# Reading a nanobody interface on phosphoheptose isomerase

The target is phosphoheptose isomerase from Pasteurellaceae bacteria. The site combines a leucine-bearing helix, a proline-containing loop and the chain's C-terminal end.

Target sequence: MMLEKIQNSFTESIQLQIAATELLPAKLEQAAKQMQGCLLRGNKIIVCGHGRSYGNAQLLVSHLLHQYEMARPTLYAVQLDLTGTVAGVAVQRNEFDLLYQKQLQAVYREGDIFVCFSPLGNEEAVLNAIHFAKGEGLDIIVFTSNLNEHTQGLLDEEDIEIAIPSMNEARVIEGHLFCVNLLCELVDHLLFS

Starting nanobody: QLQLVESGGGLVQPGGSLRLSCEASGSIISDYYAAWYRQAPGKQRELVAWITIGGKTNYADSVKGRFTISRDNAKNTVYLQMNSLRPEDTAIYYCAAVGPDENLGNMHWGKGTPVTVSS

Structure prediction before any mutation:
Amino acid sequence: MMLEKIQNSFTESIQLQIAATELLPAKLEQAAKQMQGCLLRGNKIIVCGHGRSYGNAQLLVSHLLHQYEMARPTLYAVQLDLTGTVAGVAVQRNEFDLLYQKQLQAVYREGDIFVCFSPLGNEEAVLNAIHFAKGEGLDIIVFTSNLNEHTQGLLDEEDIEIAIPSMNEARVIEGHLFCVNLLCELVDHLLFS
Amino acid sequence: QLQLVESGGGLVQPGGSLRLSCEASGSIISDYYAAWYRQAPGKQRELVAWITIGGKTNYADSVKGRFTISRDNAKNTVYLQMNSLRPEDTAIYYCAAVGPDENLGNMHWGKGTPVTVSS
């Protein structure tokens, strides 16, 4: 019973990765090249992750600031904040749906890339930030899943959706983390190897 | 402090060639990632070519096969060989560099050297 539940979880993860190798490589290559171009222009990567995805957004920014093994220049990345007074005031004013949009509005520049994590594609605060970013002409990279129904209508042909082929949020968040680690490795390879 | 001085720009006819030089001083250029950028009037600055500390090169699609970035460590100089020049290559060309302990968003920049391609 418990061992079977554990084994099934391993099997589910393995099957997800098999499906992902057919669906994601071209998207990840495209994303890495967009990020390379952005960083070499002197523009920045602006990262948003809501709820459980805040950790993956943190890791993406952290990996761009600090390489795993070799010294290389610090890369220009910032995370939109979900914590502290910025979130507290947004709740207090009934403006939580604008949380990331207002921060993005304050920090974006022409040529920046907006990267966001939306496992279910239904977080109003994230959707509002995506809508704002598209209205301002920013390129978007969005990490989604098979459950996503809301972000496709917001994206242009040049925007990149990295959809994890799973209906299970836990597996989706793990799949996003795999992509974060790989994407950072690809960007470092393109810039510095 | 690393300083970068570009030279070799000028007026050239379409189909012609130029070689730009970027002489570094104050530091050893082989310790840096180096690049050539260009900026045409009224346009954003764009990457042309990039060379890593290990010597790997990358190029913008618009110049692939026509331009070559290289480095001469003995002369502390980075070059851009520009062949088969077109009017759209007209721009101010900038040398840039960044060290592994620095910030890519804040590179060292030269003052630029103008290139004009016209008949």

All structures and binding changes here come from computation, with nothing measured. Numbering runs sequentially along each chain and follows no antibody scheme.

## The CDRs around target Pro73 and Phe192

The first candidate swaps binder Thr52, which rests against target Phe192, to Trp. This is computed to be unfavorable. No reliable pose emerges, but an indole may be too large for the space.

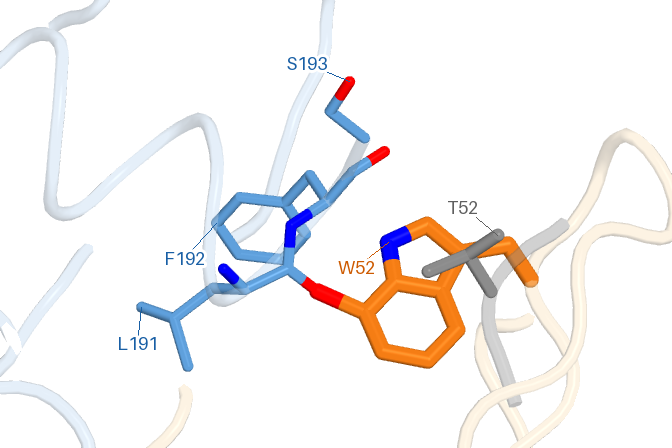
Thr52 to Trp near target Leu191, Phe192 and Ser193, with the old side chain gray, the new one orange and target residues blue. Dashes in these pictures mark polar contacts in a single prediction; the discussion ignores those that don't recur across predictions.

Next comes Tyr33 to Ser, replacing a binder ring that lies against target Pro73 and Phe192. The candidate ranks lower than the start. Its placement is uncertain, though serine is probably too short to bridge those nonpolar rings.

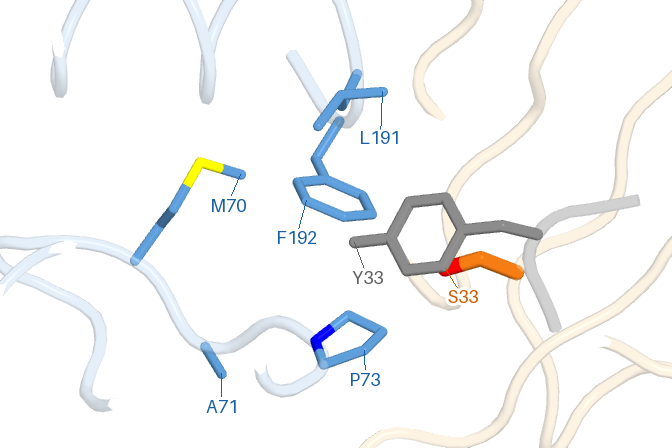
Tyr33 to Ser beside target Pro73 and Phe192.

Tyr33 to Val, Thr52 to Ile and Asn58 to Gly come together. Binder Tyr33 and Thr52 share target Phe192, while Asn58 grazes target Gln36 and Leu190. The modelled interface deteriorates sharply, leaving no dependable pose. Losing the tyrosine ring may contribute, but the swaps cannot be separated.

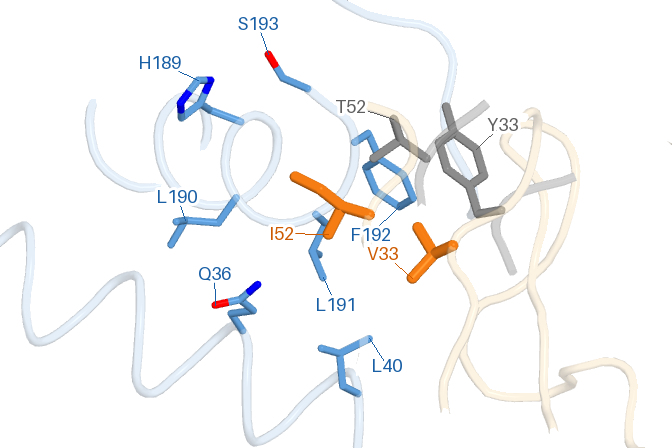
Tyr33 to Val and Thr52 to Ile, with target Leu190, Leu191 and Phe192.

In CDR3, Gly99 to Phe adds a ring where the binder only brushes target Pro73. The swap is expected to hurt badly. Without a trustworthy pose, contacts cannot explain this; perhaps the loop needs glycine's small size or backbone freedom.

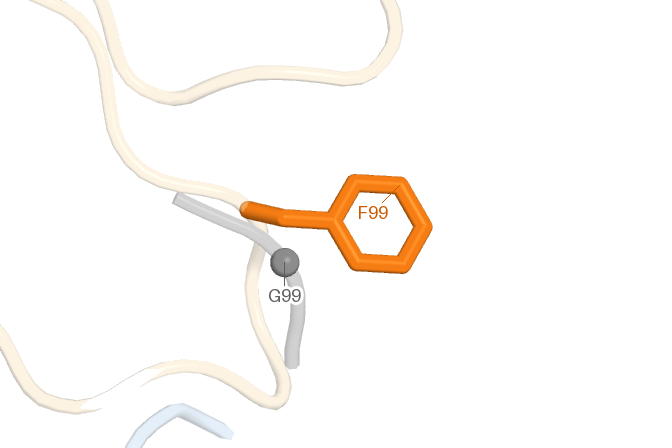
Gly99 to Phe, with no target residue close enough to draw.

Another candidate pairs Lys56 to Gln with Gly99 to Ile. The lysine lies against target Ser193, and the glycine skims target Pro73. It ranks far lower and cannot be placed confidently. A branched side chain may disturb CDR3, although the lost charge could also matter.

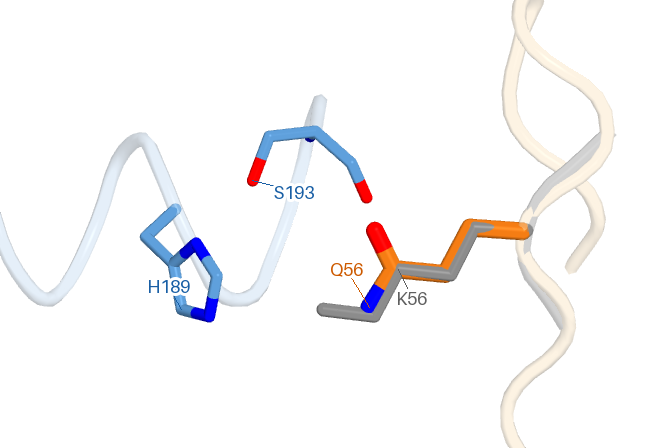
Lys56 to Gln near target His189 and Ser193, overlaid on the earlier design's pose.

Tyr33 to Arg with Thr52 to Val alters two binder neighbors of target Phe192, the first also touching target Pro73. The pair is predicted to be very harmful. No clear pose results; arginine's charged tip plausibly suits this greasy patch poorly, but its effect is not isolated.

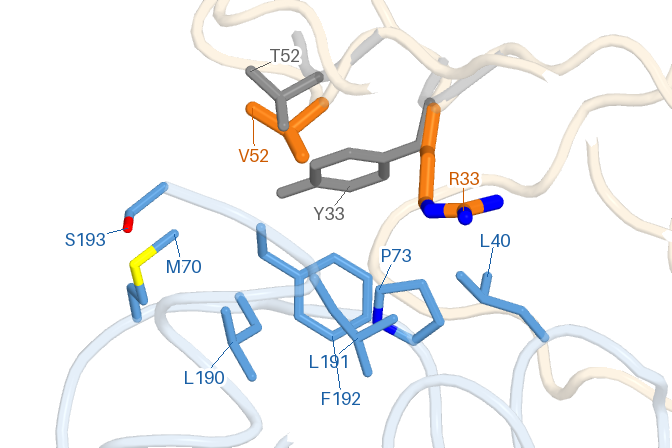
Tyr33 to Arg and Thr52 to Val near target Pro73 and Phe192, overlaid on the earlier pose.

Within CDR2, Trp50 to Val joins Thr52 to Gln and Lys56 to Ser. The tryptophan contacts target Leu40 and Phe192 and hydrogen-bonds to the backbone of target Leu191; the other two meet target Phe192 and Ser193, respectively. The combination is computed to be strongly unfavorable, so the start remains the best design so far. The pose is unresolved, but valine has neither the indole's breadth nor its hydrogen-bond donor, a likely part of the cost.

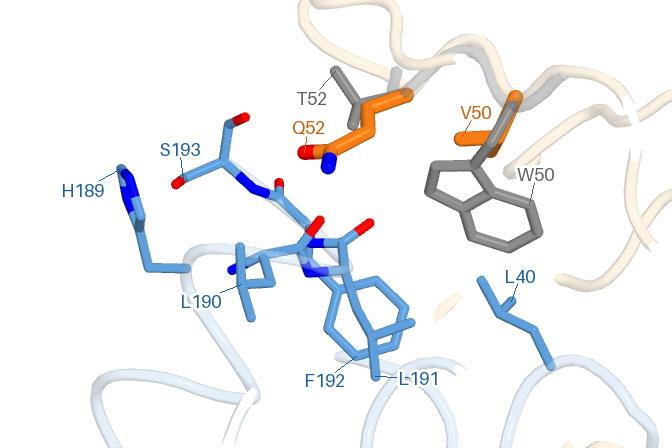
Trp50 to Val and Thr52 to Gln near target Leu40, Leu191 and Phe192, overlaid on the earlier pose.

## CDR3 along the target loop

Asn103 to Thr, Leu104 to Met and Gly105 to Tyr change consecutive binder residues. The asparagine grazes target Pro73 and Thr74, and the glycine has no steady partner. The leucine sits against target Leu39, Leu75 and Leu191, with a backbone hydrogen bond to target Thr74. The modelled interface improves, and all three swaps carry forward.

Binder Thr103 now meets target Thr74, and Tyr105 covers target Leu75 and Tyr76. Met104 keeps the backbone bond while contacting target Leu40, Pro73, Leu75 and Phe192. Burying more nonpolar surface is a plausible reason, though no single swap can take the credit.

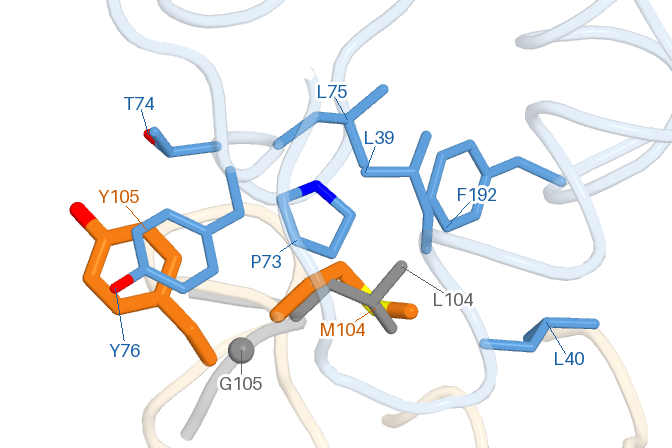
Leu104 to Met and Gly105 to Tyr among target Leu40, Leu75, Tyr76 and Phe192.

On that background come Pro100 to Trp and Glu102 to Gln. The proline leans on target Ala71 and Arg72, and the glutamate bonds backbone to backbone with target Thr74. This candidate ranks far lower, with no convincing pose. Trading a rigid proline for a bulky ring may disrupt the alignment of the two loops, although the glutamine could contribute.

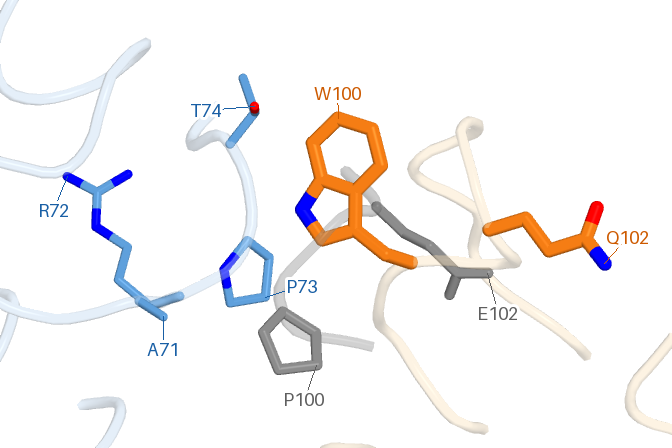
Pro100 to Trp and Glu102 to Gln along target Ala71 through Thr74, overlaid on the earlier pose.

Binder Met104, nestled among target Leu40, Pro73, Leu75 and Phe192, is next swapped to Tyr. The change is predicted to be very harmful. Placement becomes unreliable, suggesting that a stiff, polar-tipped ring fits poorly where leucine and methionine are accommodated.

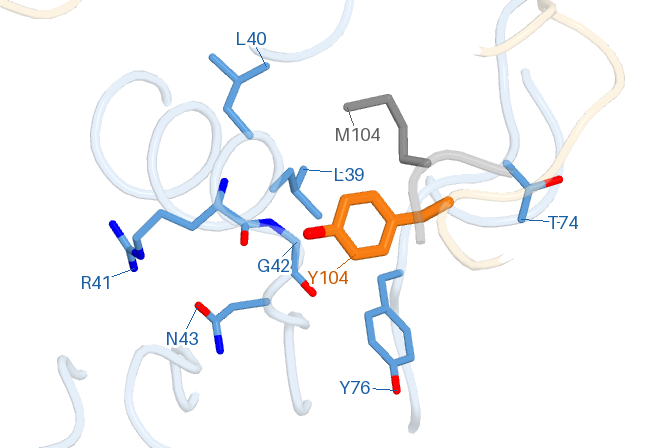
Met104 to Tyr near target Leu39, Leu40 and Thr74, overlaid on the earlier pose.

Thr103 to Ala trims a binder side chain that touches target Thr74. This is expected to help, and it becomes part of the best design so far. Ala103 only skims target Pro73 and Thr74; binder Tyr105 picks up target Thr74, while Met104 loses target Pro73. These contacts do not clearly explain the gain.

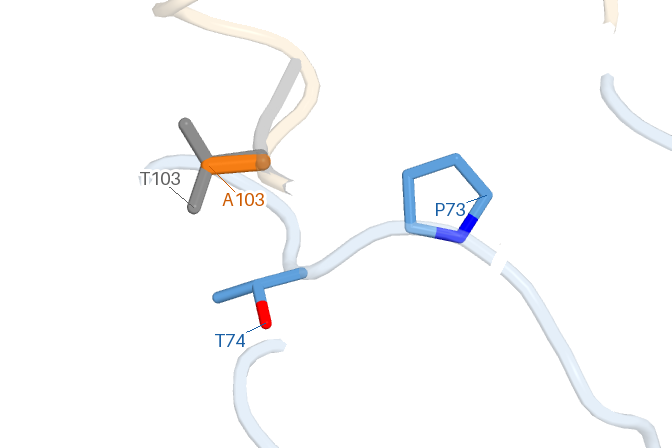
Thr103 to Ala beside target Pro73 and Thr74.

## The CDR2 edge and the CDR3 flank

Asn58 to Ile is combined with Ala103 to Tyr. Both outgoing residues make only glancing contact, the first with target Gln36 and the second with target Pro73 and Thr74. The pair is computed to be favorable and is kept.

Binder Ile58 lightly touches target Gln36, Leu40 and Leu190, and Tyr103 rests on target Thr74. Binder Lys56 also gains a hydrogen bond to the backbone of target Leu190. Isoleucine may suit the neighboring leucines, but either swap could be responsible.

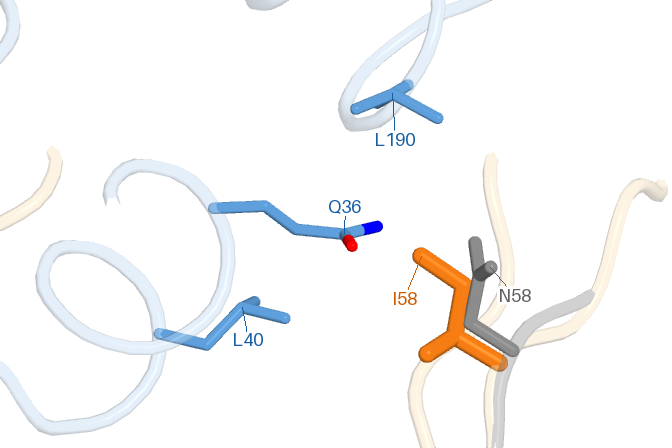
Asn58 to Ile near target Gln36, Leu40 and Leu190.

Tyr105 to Met replaces the binder ring spanning target Thr74, Leu75 and Tyr76. The modelled interface deteriorates. Methionine reaches target Gly42 and Tyr76 instead, and binder Met104 loses target Leu40. A flat ring probably covers this stretch better than a narrow chain.

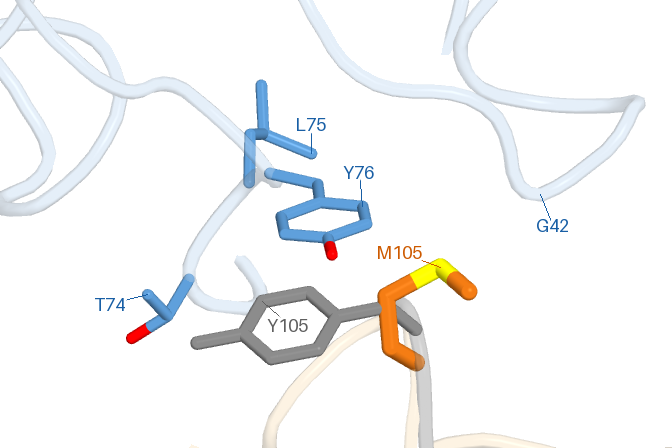
Tyr105 to Met with target Gly42, Thr74, Leu75 and Tyr76.

Gly99 to Leu and Tyr105 to Gly change that same ring and the glycine bordering target Pro73. Together they are expected to hurt considerably. Leu99 still only brushes target Pro73, and Gly105 makes no lasting contact, although binder Tyr103 gains target Tyr76. Lost ring coverage and strain in CDR3 could both contribute.

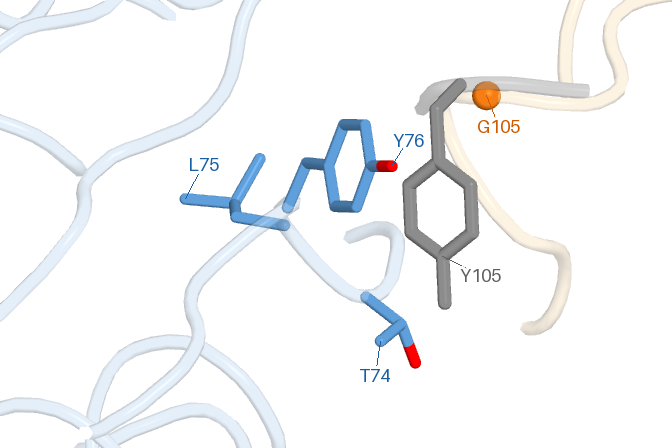
Tyr105 to Gly opposite target Thr74, Leu75 and Tyr76.

## Across the nonpolar center

Ile58 to Leu, Tyr103 to Pro and Met104 to Leu form the next candidate. Beforehand, the isoleucine grazes target Gln36, Leu40 and Leu190, the tyrosine meets target Thr74, and the methionine contacts target Leu40, Leu75 and Phe192. It ranks lower than the best design so far.

Leu58 settles against target Gln36, Pro103 hardly reaches the target loop, and binder Lys56 loses its bond to target Leu190. Leu104 keeps its backbone bond and touches target Leu39 and Leu75. Giving up target Leu40 and Phe192 there may be part of the penalty.

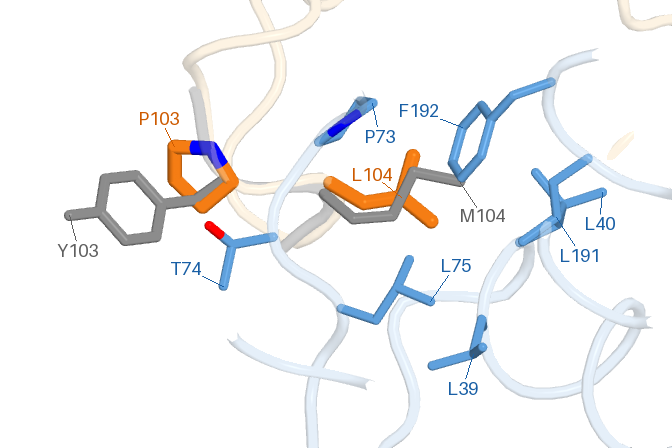
Met104 to Leu and Tyr103 to Pro near target Leu39, Leu40, Thr74, Leu75 and Phe192.

Tyr33 to Gln, Val98 to Leu and Gly99 to Lys all alter binder residues around target Pro73, which the first two press against and the glycine skims. The set is predicted to be very harmful and gives no credible pose. That fits the earlier single swaps at binder positions 33 and 99, leaving the role of Leu98 unknown.

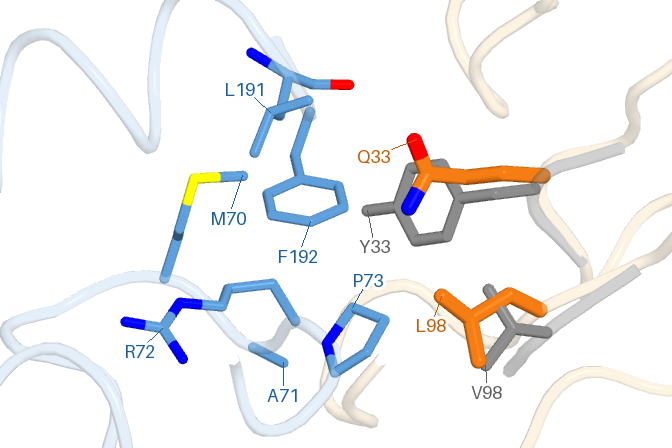
Tyr33 to Gln and Val98 to Leu near target Pro73 and Phe192, overlaid on the earlier pose.

## The whole interface

The best design overall carries Asn58 to Ile, Asn103 to Tyr, Leu104 to Met and Gly105 to Tyr. It ranks far higher than the start, and its interface is predicted with moderate confidence.

Its sequence: QLQLVESGGGLVQPGGSLRLSCEASGSIISDYYAAWYRQAPGKQRELVAWITIGGKTIYADSVKGRFTISRDNAKNTVYLQMNSLRPEDTAIYYCAAVGPDEYMYNMHWGKGTPVTVSS

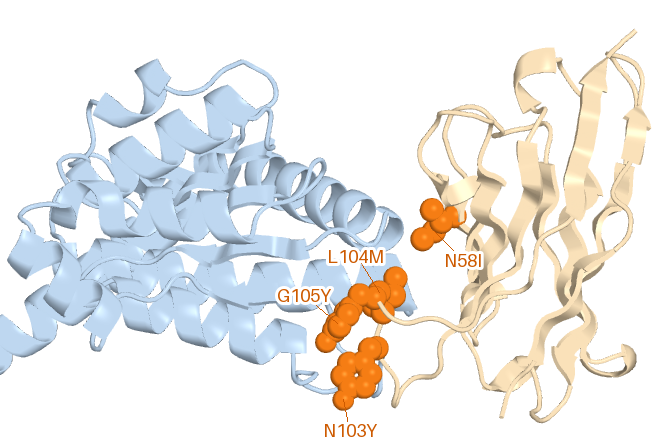
The whole complex, with the target pale blue, the binder pale orange and side chains that differ from the start as orange spheres.

The predictions favor a binder that covers the target's nonpolar patch while pairing backbones with its loop. Aromatic binder residues Tyr33 and Trp50 flank target Phe192, alongside a compact Thr52. Framework Tyr37 and Leu47 engage target Leu40, and binder Lys56 hydrogen-bonds to the backbone of target His189 and Leu190.

In CDR3, Val98 and Pro100 lie along the target loop, and the backbones of Glu102 and Met104 bond to target Thr74. The favored pattern has glycine at 99, a flexible nonpolar chain at 104 and an aromatic ring at 105. Preferences at binder positions 58 and 103 are less settled. The predictions argue most directly against large rings at 52, 99 or 104, and against giving up the rings at 33 or 105.